Interviewer: What surface does the binder cover on this non-heme iron oxygenase ferredoxin subunit from a Chloroflexota bacterium?

The target is: MGFRAAEAAVAAADAAASGGGSGDDFEEVADSTVVPEGEVIGVDVAGQHVVVGRVDGQVYAIGGICTHQYAELEEGGLDGEIVMCPLHDSGFNIKTGAAVRLPASTPVPTYAVKEENGKIYVGRQPAAQS

The starting minibinder is: GEYDENGIIRFPAERDGRIYYFEYDRRTHRAYVYDSNGNLLVEVFWKHSYFRYGNYRRKERRYARIMFKVIDRLQ

Co-folded model of the target and the binder:
Amino acid sequence: MGFRAAEAAVAAADAAASGGGSGDDFEEVADSTVVPEGEVIGVDVAGQHVVVGRVDGQVYAIGGICTHQYAELEEGGLDGEIVMCPLHDSGFNIKTGAAVRLPASTPVPTYAVKEENGKIYVGRQPAAQS
Amino acid sequence: GEYDENGIIRFPAERDGRIYYFEYDRRTHRAYVYDSNGNLLVEVFWKHSYFRYGNYRRKERRYARIMFKVIDRLQ
Repeated sequence: MGFRAAEAAVAAADAAASGGGSGDDFEEVADSTVVPEGEVIGVDVAGQHVVVGRVDGQVYAIGGICTHQYAELEEGGLDGEIVMCPLHDSGFNIKTGAAVRLPASTPVPTYAVKEENGKIYVGRQPAAQS
Repeated sequence: GEYDENGIIRFPAERDGRIYYFEYDRRTHRAYVYDSNGNLLVEVFWKHSYFRYGNYRRKERRYARIMFKVIDRLQ
């Protein structure tokens, strides 16, 4: 109890003192140059594994774990706007998170993304699915 | 590769007969690539946990592929 509570309090204080990102709901995850057109990369945002990819000049972010067998999606690459799972060729639309190629049938969450001044930011909370 | 006591992982990779040295600092989330003479070619911010555990060789190869694309775009 006390050790974990103390550890959480220290982490929260450090985040508040760092000056970046607090209160904005976004976290800086990468320089824009790390996400060239047609590539996906994995990033950490608030302890979550997220993939970020660039399609037609725009960046998008979705949950980075395949819903079929839980592989890291950035290892499968990007085919058009479809992020491919490396294990069984499941596919997810990077703009919507929708599962669009079997065997995966459950979508991944989307994340808010913005790109400013050569830097990429991702929202700490996944977007609500609809 | 494994992270050293300062949180830095280092590994080499080869392209077109030339060796390059890659470093990642998990404390600052900065990635570096050096040529064989030790000259810094690129330094970028990339927050990730690729080298946490597991199959390091596959992750190193994918990481190098991305960083080589970064180098090529900055020329």

Designer: An acidic patch of strands, loops and short helices, with exposed valines and isoleucine. One binder strand pairs with the target's backbone, and a helix lies alongside. Every structure and outcome here comes from prediction, not experiment.

Interviewer: True or false: changing the binder's Trp46 to Phe, Lys47 to Tyr, Tyr50 to Phe and Lys59 to Arg strengthens binding.

Designer: False; predicted binding is far weaker. Trp46 originally rests on target Val34 and Ile41 and hydrogen-bonds to Gly42's backbone, which phenylalanine's side chain cannot do. The variant has no reliable pose, so the cause stays uncertain.

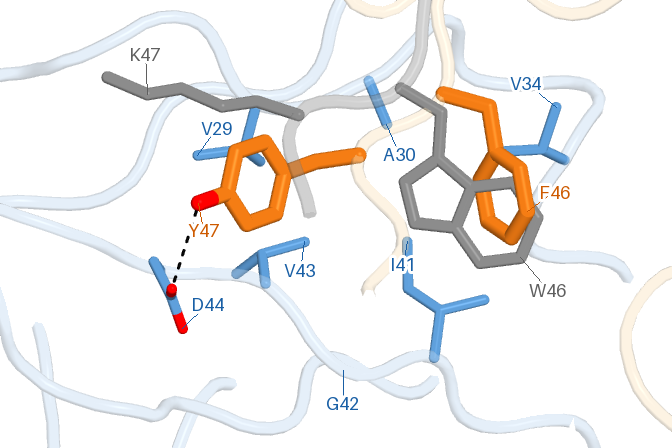
Lys47 to Tyr and Trp46 to Phe near target Val29, Val34 and Ile41, with old side chains gray, new ones orange and target residues blue. Dashes in these pictures mark polar contacts in a single prediction; some don't hold up in repeat predictions, and the text doesn't count them.

Interviewer: Does the variant with Lys47 to Tyr and Ser49 to Arg retain less affinity than the current lead?

Designer: Yes, less is predicted. Tyr47 keeps the backbone bonds to target Val29 and Asp44 but loses the salt bridge to Glu27. Arg49's new bridge to target Asp44 apparently fails to compensate.

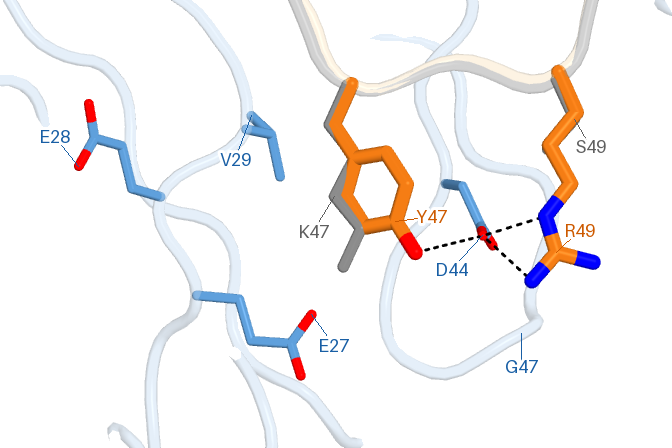
Lys47 to Tyr and Ser49 to Arg beside target Glu27, Val29 and Asp44.

Interviewer: Do Phe45 to Tyr, Ser49 to Val, Tyr50 to Phe and Arg58 to Leu sacrifice binding strength?

Designer: No, modelled strength is preserved. Tyr45 covers target Glu28, Val29 and Ala30 as phenylalanine does. Positions 50 and 58 lose their contacts, perhaps offset by Val49 settling against target Val43, Asp44 and His49.

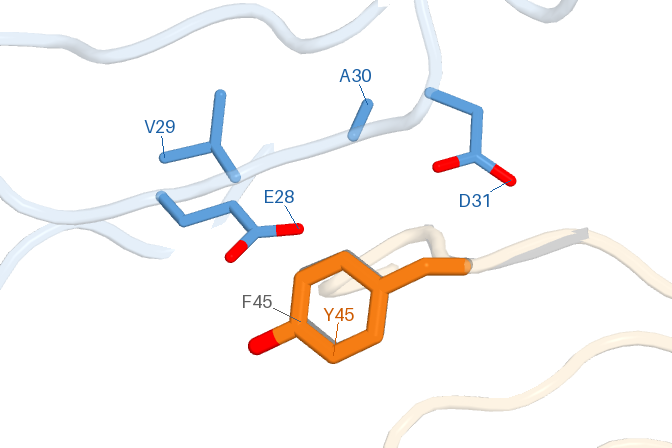
Phe45 to Tyr beside target Glu28 through Asp31.

Interviewer: True or false: Phe45 to Trp with Val70 to Ala strengthens binding.

Designer: False; computed binding falls sharply. Trp45 keeps the same contacts, while the smaller Ala70 only grazes target Thr33. Those modest shifts hardly explain the drop.

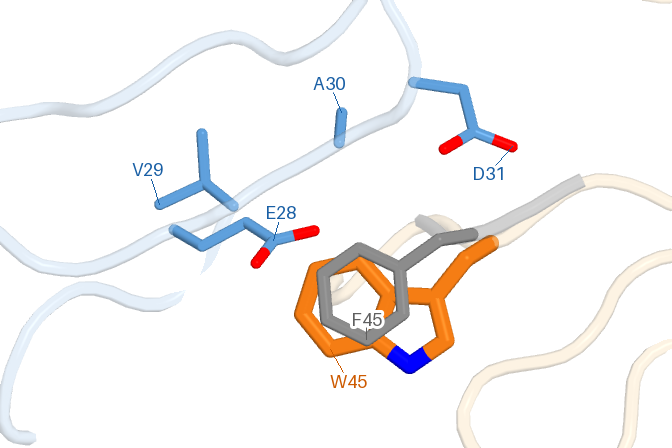
Phe45 to Trp beside target Glu28 through Asp31.

Interviewer: Do Arg62 to Met and Ile66 to Arg leave less affinity?

Designer: No, about the same is expected. Met62 still lies against target Glu74 and Glu75. Arg66 trades packing on target Ile41 for a Glu39 salt bridge and backbone hydrogen bonds, plausibly an even exchange.

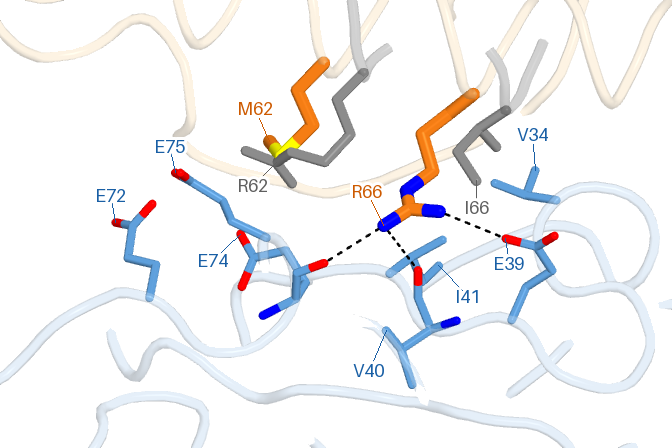
Ile66 to Arg and Arg62 to Met near target Glu39, Ile41, Glu74 and Glu75.

Interviewer: Does Lys47 to Arg with Arg58 to Asn sacrifice strength?

Designer: Yes, predicted strength drops. Arg47 keeps the bridge to target Glu27, while neutral Asn58 loses the one to Glu75. Leu58 loses it too with no net penalty, so that explanation is incomplete.

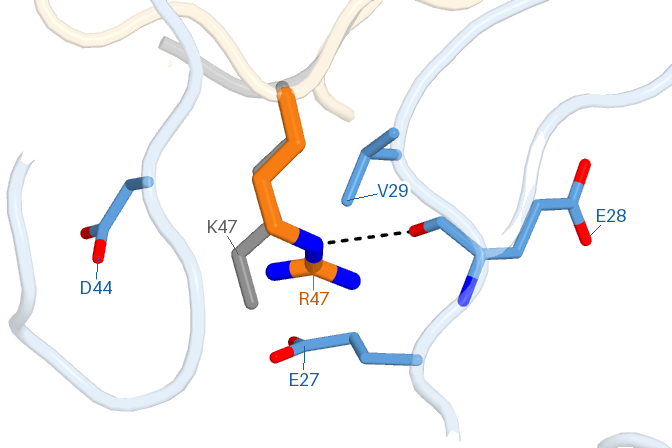
Lys47 to Arg beside target Glu27, Val29 and Asp44.

Interviewer: True or false: Lys59 to Arg with Arg65 to Pro strengthens binding.

Designer: False; modelled binding weakens. Salt bridges to target Glu72 and Glu39 both disappear. Proline, lacking a backbone hydrogen-bond donor, may also distort the binder's helix.

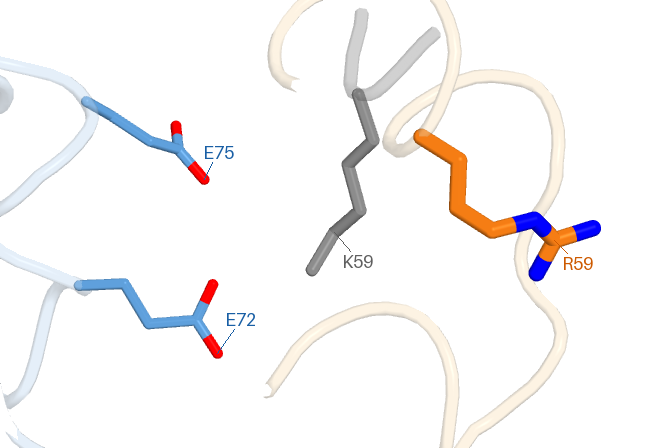
Lys59 to Arg near target Glu72 and Glu75.

Interviewer: Does the Phe45 to Val, Arg62 to Gln variant retain less affinity?

Designer: Yes, it is predicted to. Val45 keeps its backbone bonds to target Asp31 but stops covering Glu28 through Ala30, suggesting a ring fits better. Gln62 also leaves target Glu75, though it bonds to Val40's backbone.

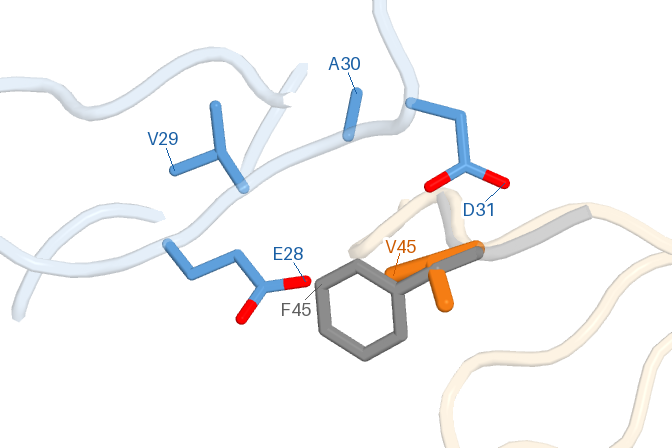
Phe45 to Val beside target Glu28 through Asp31.

Interviewer: Do Lys47 to Glu, Arg62 to Met, Ile66 to Arg and Arg73 to Gln sacrifice strength?

Designer: Yes, heavily, in the prediction. Glu47 puts negative charge beside target Glu27 and Asp44, replacing attraction with repulsion. That is the likeliest cause, since the Met62 and Arg66 pair is tolerated, although Gln73, now against target Pro36, could contribute.

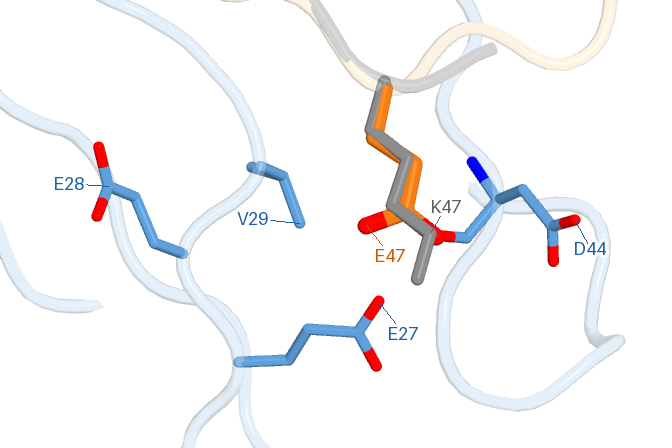
Lys47 to Glu beside target Glu27 and Asp44.

Interviewer: True or false: Val44 to Ala, Lys47 to Leu, Lys69 to Tyr and Val70 to Ile strengthen binding.

Designer: False; computed binding is much weaker. Ala44 scarcely reaches target Asp31 and Val34, and replacing the lysines removes bridges to target Glu27 and Glu39. Ile70's added contact with target Val34 seems too little in return.

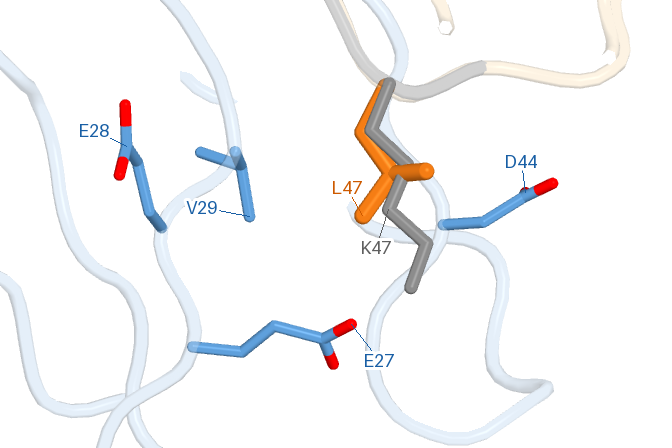
Lys47 to Leu beside target Glu27, Val29 and Asp44.

Interviewer: Do Thr28 to Ser, Glu43 to Asp, His48 to Tyr and Arg65 to Tyr leave less affinity?

Designer: No, more is predicted, and all four carry forward. Tyr65 replaces a salt bridge to target Glu39 with packing and a hydrogen bond, while binder Arg62 takes up the bridge. That may explain the gain, as the other three make little or no contact, but none is isolated.

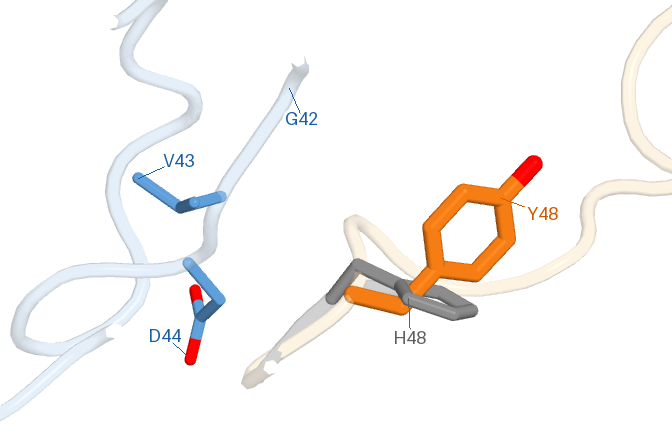
His48 to Tyr near target Gly42, Val43 and Asp44.

Interviewer: Does Phe45 to His with Lys47 to Val sacrifice strength against this new lead?

Designer: No, expected strength holds. His45 covers less but hydrogen-bonds to target Glu28. Val47 loses the bridge to target Glu27, so that bridge looks dispensable here. Both keep their backbone bonds.

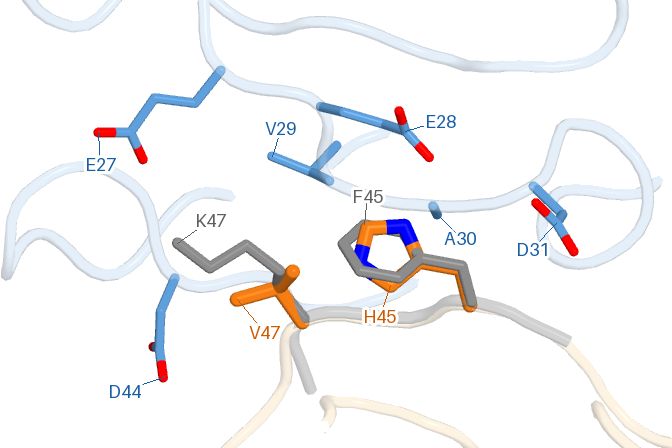
Lys47 to Val and Phe45 to His near target Glu27, Glu28 and Val29.

Interviewer: True or false: Arg62 to Pro with Ile66 to Trp strengthens binding.

Designer: False; predicted binding drops steeply. Pro62 loses its hold on target Glu39 and Val40, and bulky Trp66 shifts its packing from Val34 toward Val40. Binder Arg58 and Tyr65 also lose contacts, suggesting a disturbed helix.

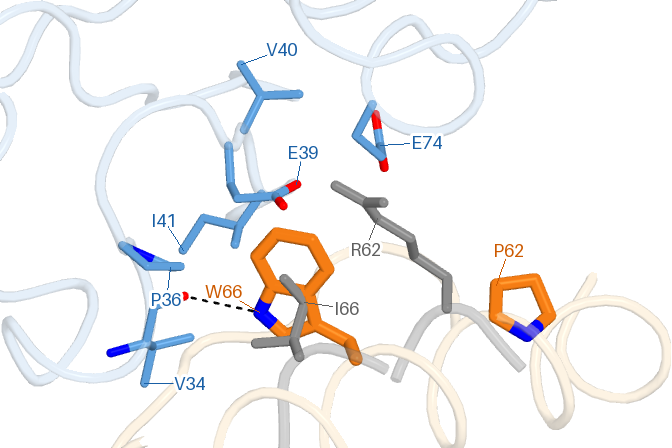
Ile66 to Trp and Arg62 to Pro near target Val34, Glu39, Val40 and Ile41.

Interviewer: Does the Ser49 to Pro, Tyr63 to Met variant retain less affinity?

Designer: No, it holds more in the model and becomes the current lead. Pro49 exchanges serine's hydrogen bonds for packing against target Gly42, Val43 and His49, and may stiffen its loop. Met63 makes no lasting contact but could help indirectly.

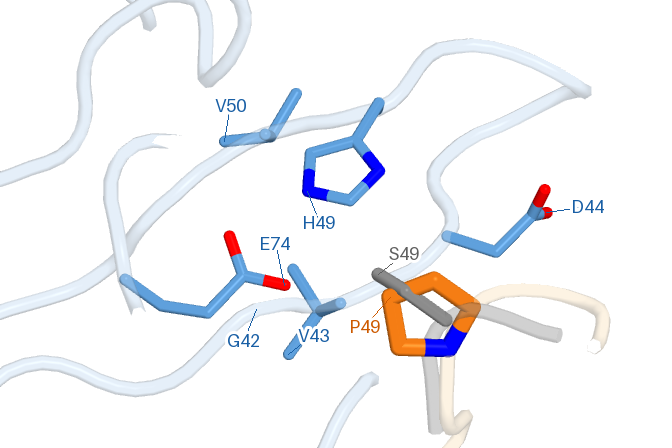
Ser49 to Pro beside target Gly42, Val43 and His49.

Interviewer: Does Val44 to Leu with Lys69 to Leu sacrifice strength?

Designer: Yes, the predicted loss is large, and no dependable pose emerges. Leu69 cannot form lysine's bridge to target Glu39, and Leu44 might crowd target Asp31 and Val34, but both explanations are conjecture.

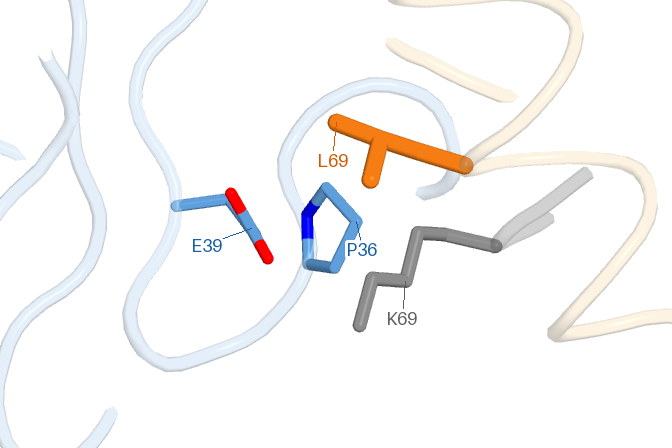
Lys69 to Leu, overlaid on the earlier design's pose, near target Pro36 and Glu39.

Interviewer: True or false: Ile8 to Thr with Pro49 to Tyr strengthens binding.

Designer: False; computed binding is essentially unchanged, so the lead stays. Position 8 has no stable target contact either way. Tyr49 keeps only target His49 of proline's three partners, suggesting a tolerant position.

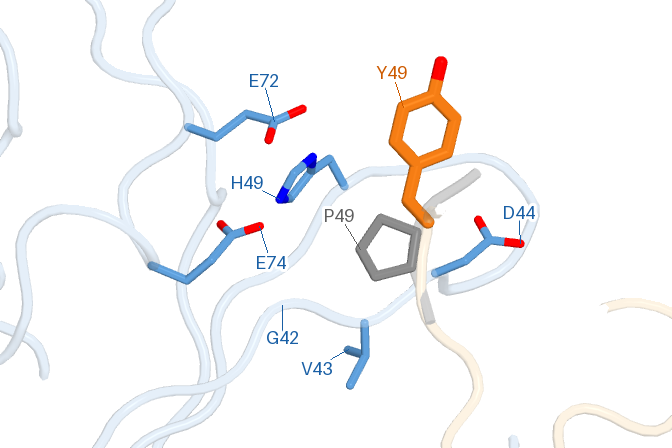
Pro49 to Tyr near target Gly42, Val43 and His49.

Interviewer: Do Tyr48 to Gln and Tyr50 to Glu leave less affinity?

Designer: No, more is predicted, and both substitutions are kept. Neither tyrosine holds the target steadily by now. Gln48 only brushes target Gly42 through Asp44, Glu50 makes no steady contact, and binder Lys47 gains packing on target Asp44. The contacts explain little of the gain.

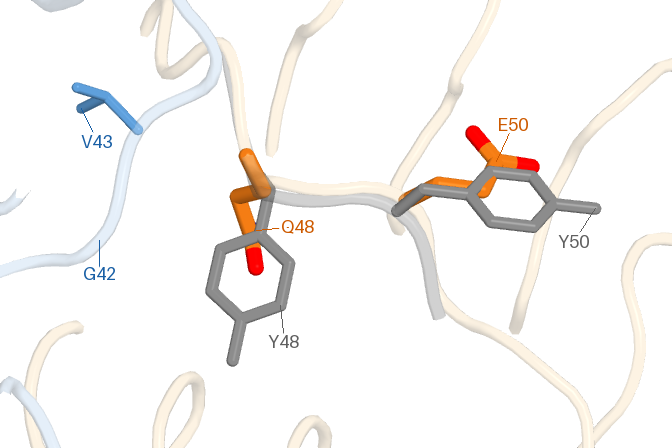
Tyr48 to Gln and Tyr50 to Glu near target Gly42 and Val43.

Interviewer: Which design is best overall?

Designer: That one, with a confidently modelled interface and far stronger predicted binding than the start. It carries Ser28, Asp43, Gln48, Pro49, Glu50, Met63 and Tyr65.

Its sequence is: GEYDENGIIRFPAERDGRIYYFEYDRRSHRAYVYDSNGNLLVDVFWKQPEFRYGNYRRKERRMAYIMFKVIDRLQ

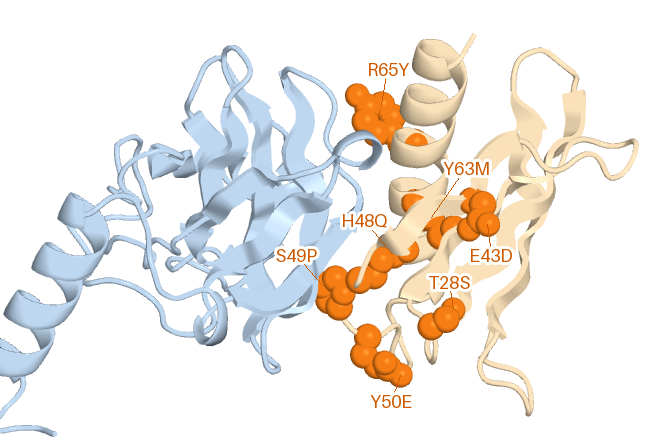
The whole final complex, with the target pale blue, the binder pale orange and side chains differing from the start as orange spheres.

Interviewer: What does this target want from a binder?

Designer: The predictions favor backbone pairing from binder positions 45 and 47 to target Asp31, Val29 and Asp44. Around it go compact Val44, a single ring at 45, and Trp46 and Ile66 over target Val34 and Ile41. Lys47 suits target Glu27 and Asp44, though valine passes alongside His45, and Pro49 fits against target Val43 and His49.

On the helix, they favor positive Arg58, Lys59 and Lys69 facing target Glu75, Glu72 and Glu39, with Arg62 bonding to the target's backbone and Tyr65 against its Glu39. Since substitutions come in groups, individual preferences remain inferences. The predictions argue against negative charge at 47, proline at helix positions 62 or 65, and resizing Val44 while removing Lys69's charge.